The starting design, a nanobody, lay against an acyltransferase from Gammaproteobacteria with its long CDR3 loop making most of the contacts and its framework resting alongside.

Target sequence: MDRKVVPYTSQYKDACLNIFKSNIGKYFADNELKKFEEFLGSQVYSTKYFVVLSDSKVIGCGGYYFRDGEIRLVDGMIEKTNHKTGAGLLLLEHRLNAAKSEYPDKSIGITTSQHTEGFFKKYGFETTDVVKNFFGEGIDKVSMVYKP

Starting design: QVQLQESGGGLVQAGGSLRLSCAASGNISSFNTVGWYRQAPGKERELVASISNDGSTNYADSVKGRFTISRDNAKNTVYLQMNSLKPEDTAVYYCAATRYLTFFKDGPEYNPIDYWGQGTQVTVSS

Computed backbone of the complex, before any changes:
Amino acid sequence: MDRKVVPYTSQYKDACLNIFKSNIGKYFADNELKKFEEFLGSQVYSTKYFVVLSDSKVIGCGGYYFRDGEIRLVDGMIEKTNHKTGAGLLLLEHRLNAAKSEYPDKSIGITTSQHTEGFFKKYGFETTDVVKNFFGEGIDKVSMVYKP
Amino acid sequence: QVQLQESGGGLVQAGGSLRLSCAASGNISSFNTVGWYRQAPGKERELVASISNDGSTNYADSVKGRFTISRDNAKNTVYLQMNSLKPEDTAVYYCAATRYLTFFKDGPEYNPIDYWGQGTQVTVSS
């Protein structure tokens, strides 16, 4: 499979919605789909957003933005059947490289849960704060900063 | 920027009640959620109760049936009624208001923007 990361454009909107839908039940609630659709229709253009292509098929999406003096990773997801195939790392590396190129002196942060904290720790992130059950019972808010 | 001010903390005997108030300087209805969190010495902050814009509520298992969160949008204030208090409820209680650029509760990458008060001490003596 030949994979590449390219900028998001509106031609990819429906594919990104399908990626979100493939993650409903395990990672996302059904009532969050409308919020993601609103993001893709407007707010996405105030971010640097990307898609992962595998032989012209969109299998992932995610971006970053700069606000309040730091870079934040935003709305990264991989289509369910492509989890644990390296697509998540490819998207993460692309975003980190692009963000460092654009803002070489700024910190890069992420907010995640205790369930995915291990992935980001493996790739250079350190935990800076935890608020237990912030996103609901059993789902903690884990704030992390990139410190390779 | 939104500023949050907690009040109503203090010392109370076990079995007693307190009512915490969180007054916001901005329009509280513009946030996705407003809630109360607590931090006991040597422990991480944890959710106590939250109320979302549609009025739905979420409670920590340890406070269900004893605590009630409510919102008065006209006063830009969120309340926590704390009944049947126990020594284990002793903590600094924080008000926080959260807005999302996008809303993902159950995903690998969240995007909350949250504002925190300075906290108010609640001490429950045995």

Residues are numbered sequentially along each chain, not by an antibody scheme. CDR3 reached aromatic target residues such as Tyr27, Phe28 and Phe135 and charged ones such as Asp75 and Arg95, while the framework covered the target's Val130 to Phe134. All structures were modelled, and all effects on binding were predicted from them rather than measured. Each design was made from, and compared with, the best so far, called the reference. Edited positions are always the binder's.

The first design combined Phe104→Ser and Gly107→Ile. Phe104 had nestled among the target's Phe20, Phe28, Phe36, Asp75 and Met77, and Gly107 had shared a backbone hydrogen bond with its Tyr27. Predicted binding was weaker, and no reliable pose emerged. Removing a well-packed ring or crowding a glycine site could each have been responsible.

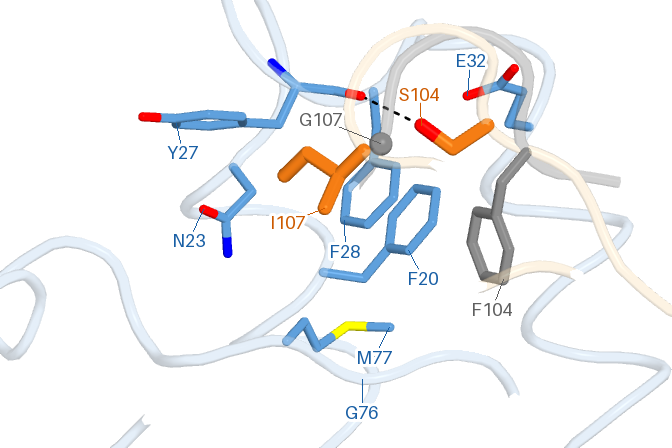
Phe104→Ser and Gly107→Ile near the target's Phe20, Tyr27 and Phe28, with old side chains gray, new ones orange and target residues blue. Each close-up shows one of several predicted models, with close polar atoms joined by dashes; the discussion ignores those that don't recur across predictions.

Asn111→His replaced an amide that hydrogen-bonded to the target's Tyr65 and touched Val74. This weakened predicted binding. The model could not place the binder with confidence, so a poor fit of the bulkier ring was only a possibility.

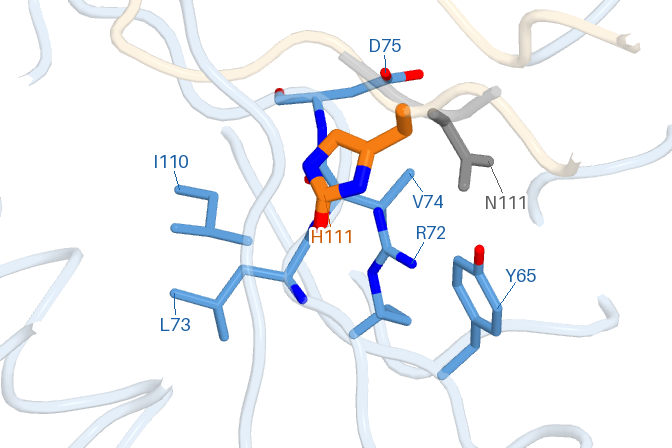
Asn111→His beside the target's Tyr65, Val74 and Asp75.

Leu101→Ile and Thr102→Ile came together. Leu101 had leaned on the target's Tyr65, while Thr102 had touched Phe39 and hydrogen-bonded to Asp75. The pair gave weaker predicted binding and an uncertain pose. Isoleucine has no hydroxyl to offer the aspartate, though altered branching at position 101 may also have mattered.

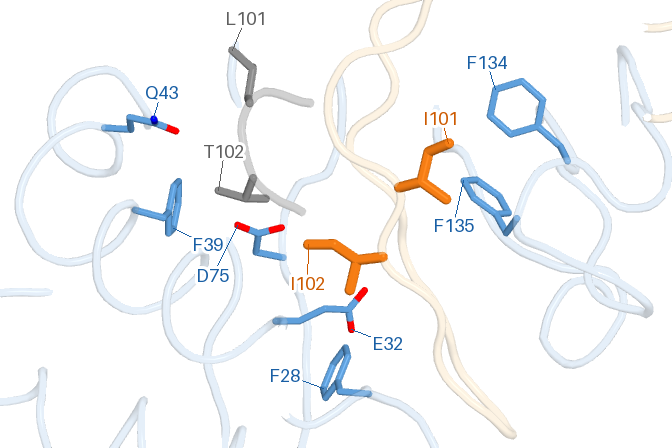
Leu101→Ile and Thr102→Ile, overlaid on the earlier pose, with the target's Phe39, Gln43 and Asp75.

Phe104→Tyr added a hydroxyl to the ring in the target's phenylalanine cluster, and Asp106→Leu removed a charge lying against its Tyr27. Predicted binding was much stronger, and this design became the reference. Tyr104 now met the target's Glu32, with a hydrogen bond through the backbone, and Leu106 covered both Tyr27 and Phe28. The binder's Asn111 also switched its hydrogen bond from Tyr65 to Asp75. An uncharged side chain plausibly suited the aromatic patch better, but neither edit could be credited alone.

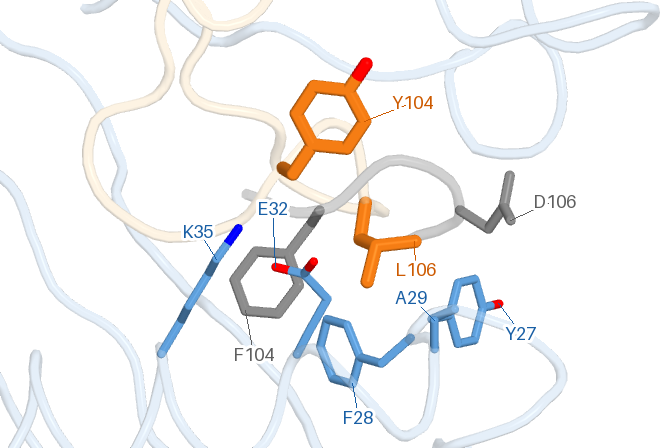
Phe104→Tyr and Asp106→Leu near the target's Tyr27, Phe28 and Glu32, with the old binder overlaid on the new pose.

Glu109→Arg reversed a charge that formed a salt bridge with the target's Arg95, on a residue that also hydrogen-bonded to the Gly76 backbone and touched Ile110. Predicted binding became far weaker. The binder shifted, and the arginine paired with the target's Glu32 instead, packing on Phe28 and Phe135. A site built around an arginine and a backbone hydrogen bond probably needed an anion.

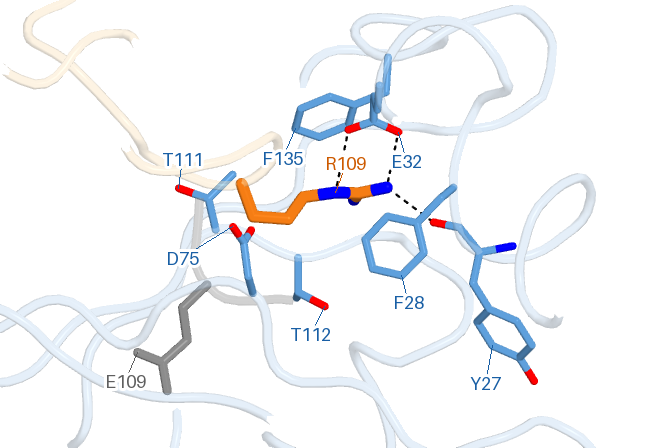
Glu109→Arg with the target's Phe28, Glu32 and Phe135, the old binder overlaid on the new pose.

Tyr100→Gly removed a ring resting on the target's Phe135, and Asn111→Asp changed the amide bonded to its Asp75. The result was much weaker predicted binding, with no trustworthy pose. Lost aromatic packing and repulsion between two aspartates were both plausible causes.

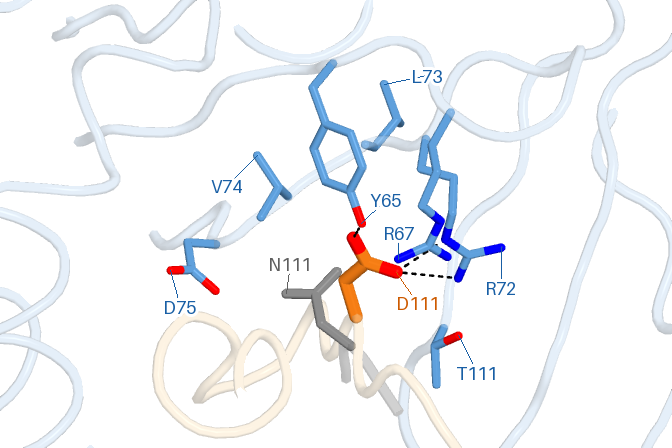
Asn111→Asp among the target's Tyr65, Arg67 and Asp75.

In CDR2, Asn58→Gln lengthened a side chain that only grazed the target's Gly136. Predicted binding was stronger, and the edit joined the reference. Glutamine brushed Gly136 and Glu137, while the binder's Phe103 and Lys105 gained contact with the target's Phe28. The faint contacts at position 58 did not explain the gain.

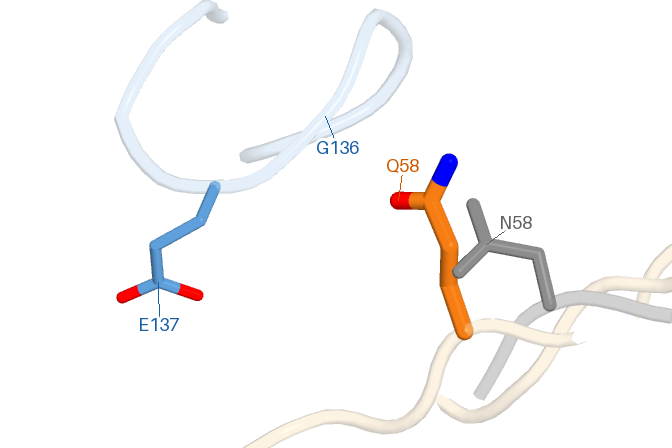
Asn58→Gln next to the target's Gly136 and Glu137.

Tyr110→Thr altered a residue that shared a backbone hydrogen bond with the target's Thr111 and packed against Thr111, Thr112, Ser113 and Phe135. Weaker predicted binding followed. Threonine kept the backbone bond but packed only on Phe135, suggesting it was too small to cover the strand. The binder's Tyr104 also took over from Phe103 against the target's Phe20 and Phe28.

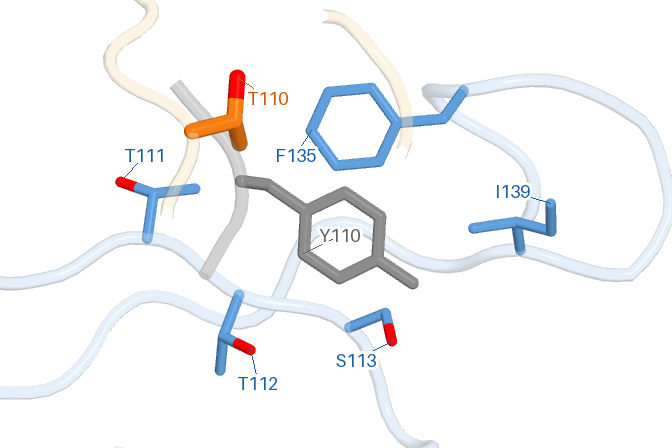
Tyr110→Thr along the target's Thr111, Thr112 and Phe135.

Glu109→Arg was then made in the updated reference, where the glutamate still held the target's Arg95 and Gly76 backbone. Predicted binding was again far weaker. This time no dependable pose was found, consistent with a cation being unsuited to the site.

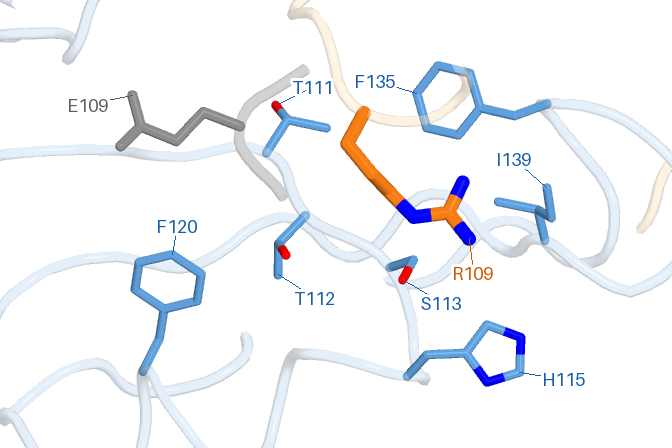
Glu109→Arg, overlaid on the earlier pose, near the target's Thr112, Phe120 and Phe135.

Gly107→Arg put a long side chain on a residue that by now only skimmed the target's Tyr27. It left predicted binding weaker. Arginine packed on the target's Phe28 and formed a salt bridge with Asp75, but the binder's Phe103 lost both those partners and Asn111 lost its bond to Asp75. The new contacts apparently came at the expense of existing ones.

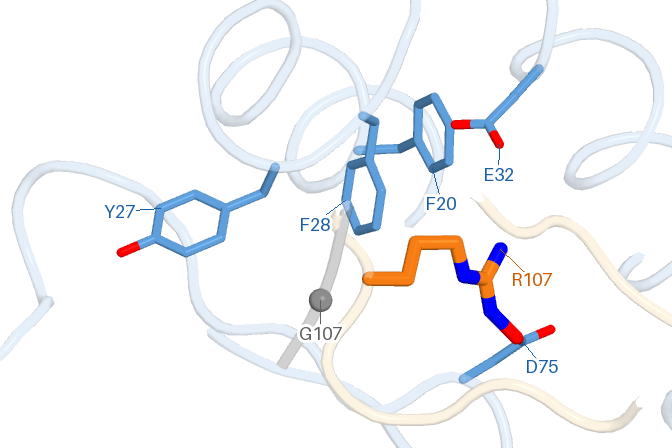
Gly107→Arg near the target's Tyr27, Phe28 and Asp75.

Tyr104→Arg was paired with Glu109→Gln. In this reference Tyr104 lay on the target's Phe135, and Glu109 engaged Arg95 and Gly76. Predicted binding was far weaker. The pose moved, Arg104 found no lasting partner, and Gln109 merely packed on the target's Asp75. Losing the salt bridge was a likely contributor, but could not be separated from losing the ring.

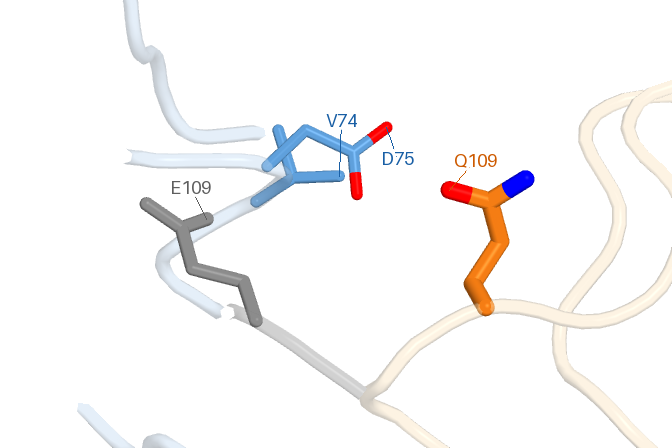
Glu109→Gln by the target's Val74 and Asp75, with the old binder overlaid on the new pose.

Tyr110→His changed the ring lying across the target's Thr111 to Ser113 and Phe135. Predicted binding grew stronger, making this the reference. Histidine kept the backbone bond and the packing on Thr111, Thr112 and Phe135, giving up Ser113. The binder's Tyr104 moved onto the target's Phe20 and Phe28, and Phe103 onto Phe135. Threonine had brought a similar rearrangement, so the advantage more likely lay in a compact ring that still covered the strand.

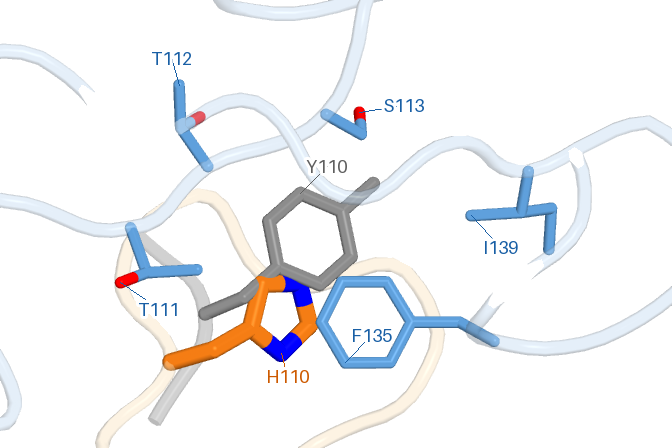
Tyr110→His along the target's Thr111, Thr112 and Phe135.

Tyr100→His made the same exchange at a ring packed against the target's Phe135. Here predicted binding was much weaker. Histidine still touched Phe135, so the contacts did not account for the loss; a smaller, more polar ring may simply have packed less well.

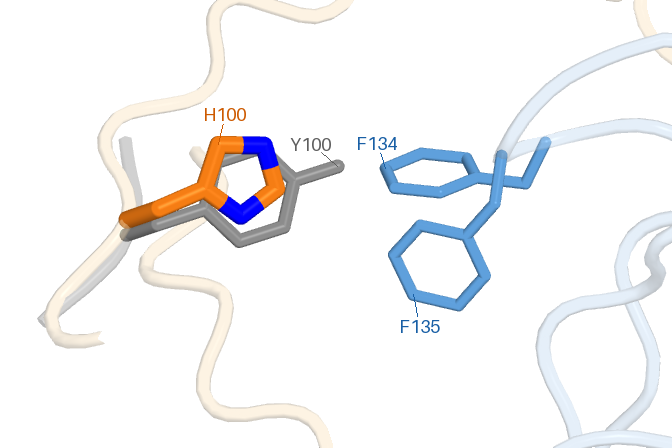
Tyr100→His beside the target's Phe134 and Phe135.

Leu106→Gly removed the side chain resting on the target's Tyr27. Predicted binding was essentially unchanged, and the reference kept leucine. Glycine hardly reached Tyr27, so leucine's packing seemed to contribute little. The earlier gain may therefore have owed more to Tyr104 or to removing the aspartate.

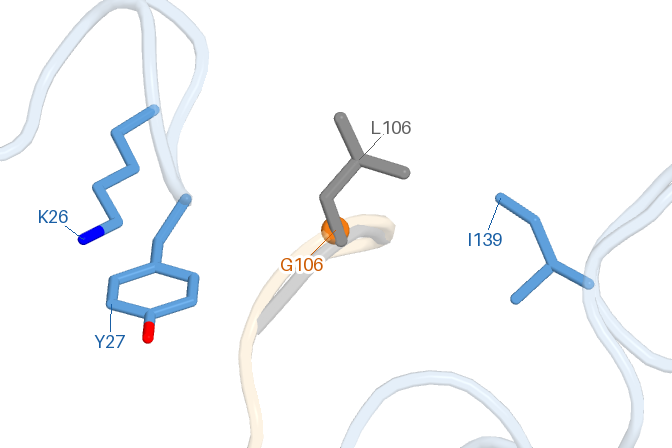
Leu106→Gly near the target's Lys26 and Tyr27.

Tyr100→Glu exchanged the ring on the target's Phe135 for a carboxylate. The design showed far weaker predicted binding. Glutamate made no persistent contact with the target. Together with the glycine and histidine designs, this suggested that the position needed a large aromatic surface.

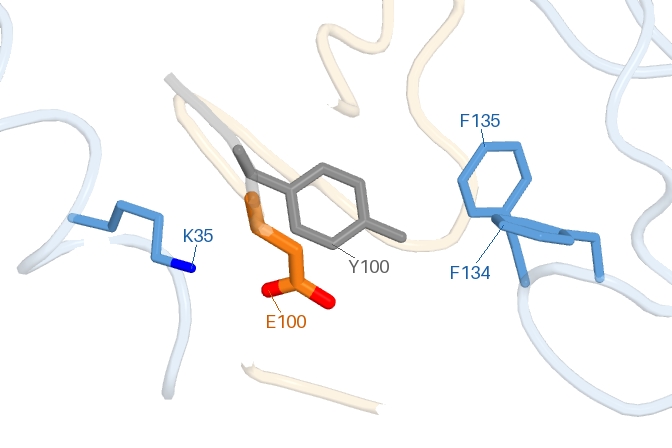
Tyr100→Glu with the target's Lys35, Phe134 and Phe135.

Leu101→Asn put an amide in place of a hydrocarbon side chain packed against the target's Gln43 and Tyr65. Predicted binding weakened sharply. In the shifted pose asparagine only grazed the target's Glu32, while the binder's Tyr100 left Phe135 and Thr102 lost Phe39 and Asp75. Leucine had probably helped to seat this whole stretch of the loop.

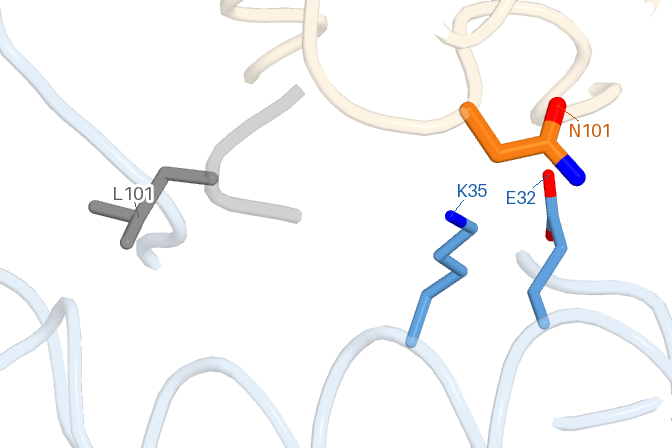
Leu101→Asn near the target's Glu32 and Lys35, with the old binder overlaid on the new pose.

The best design overall carried Asn58→Gln, Phe104→Tyr, Asp106→Leu and Tyr110→His. Its predicted binding was much stronger than that of the starting design, and its interface was modelled with confidence.

Final design: QVQLQESGGGLVQAGGSLRLSCAASGNISSFNTVGWYRQAPGKERELVASISNDGSTQYADSVKGRFTISRDNAKNTVYLQMNSLKPEDTAVYYCAATRYLTFYKLGPEHNPIDYWGQGTQVTVSS

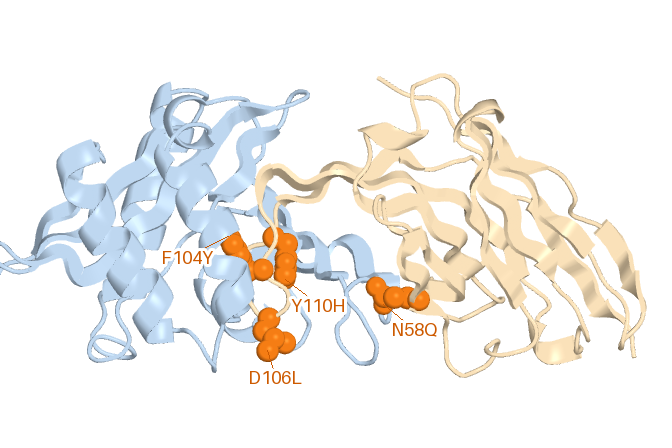
The whole final complex, with the target pale blue, the binder pale orange and the side chains that differ from the start as orange spheres.

Against this target, the predictions favored a CDR3 that combined aromatic packing with well-placed polar anchors. They favored glutamate at binder position 109, facing the target's Arg95 and the backbone of Val74 to Gly76; tyrosine at 100, against Phe135; and leucine at 101, against Gln43 and Tyr65. At 110, histidine was preferred to tyrosine and tyrosine to threonine. Tyr104, introduced only as part of a pair, ended among the target's Phe20, Phe28 and Phe36 with a hydrogen bond to Asp75. The binder's small polar Thr102 and Asn111 were best left in place, bonded to Asp75 and Tyr65 respectively. Position 106 accepted leucine or glycine, and glutamine was favored at 58 for unclear reasons. The framework contacts around the target's Val131 and Lys132 were never edited, so their worth remained untested.

The predictions argued against a positive charge at 109, smaller or charged residues at 100, a polar amide at 101, a ring at 111 and bulk at 107. They also gave no support to adding a salt bridge where it displaced contacts the loop already made.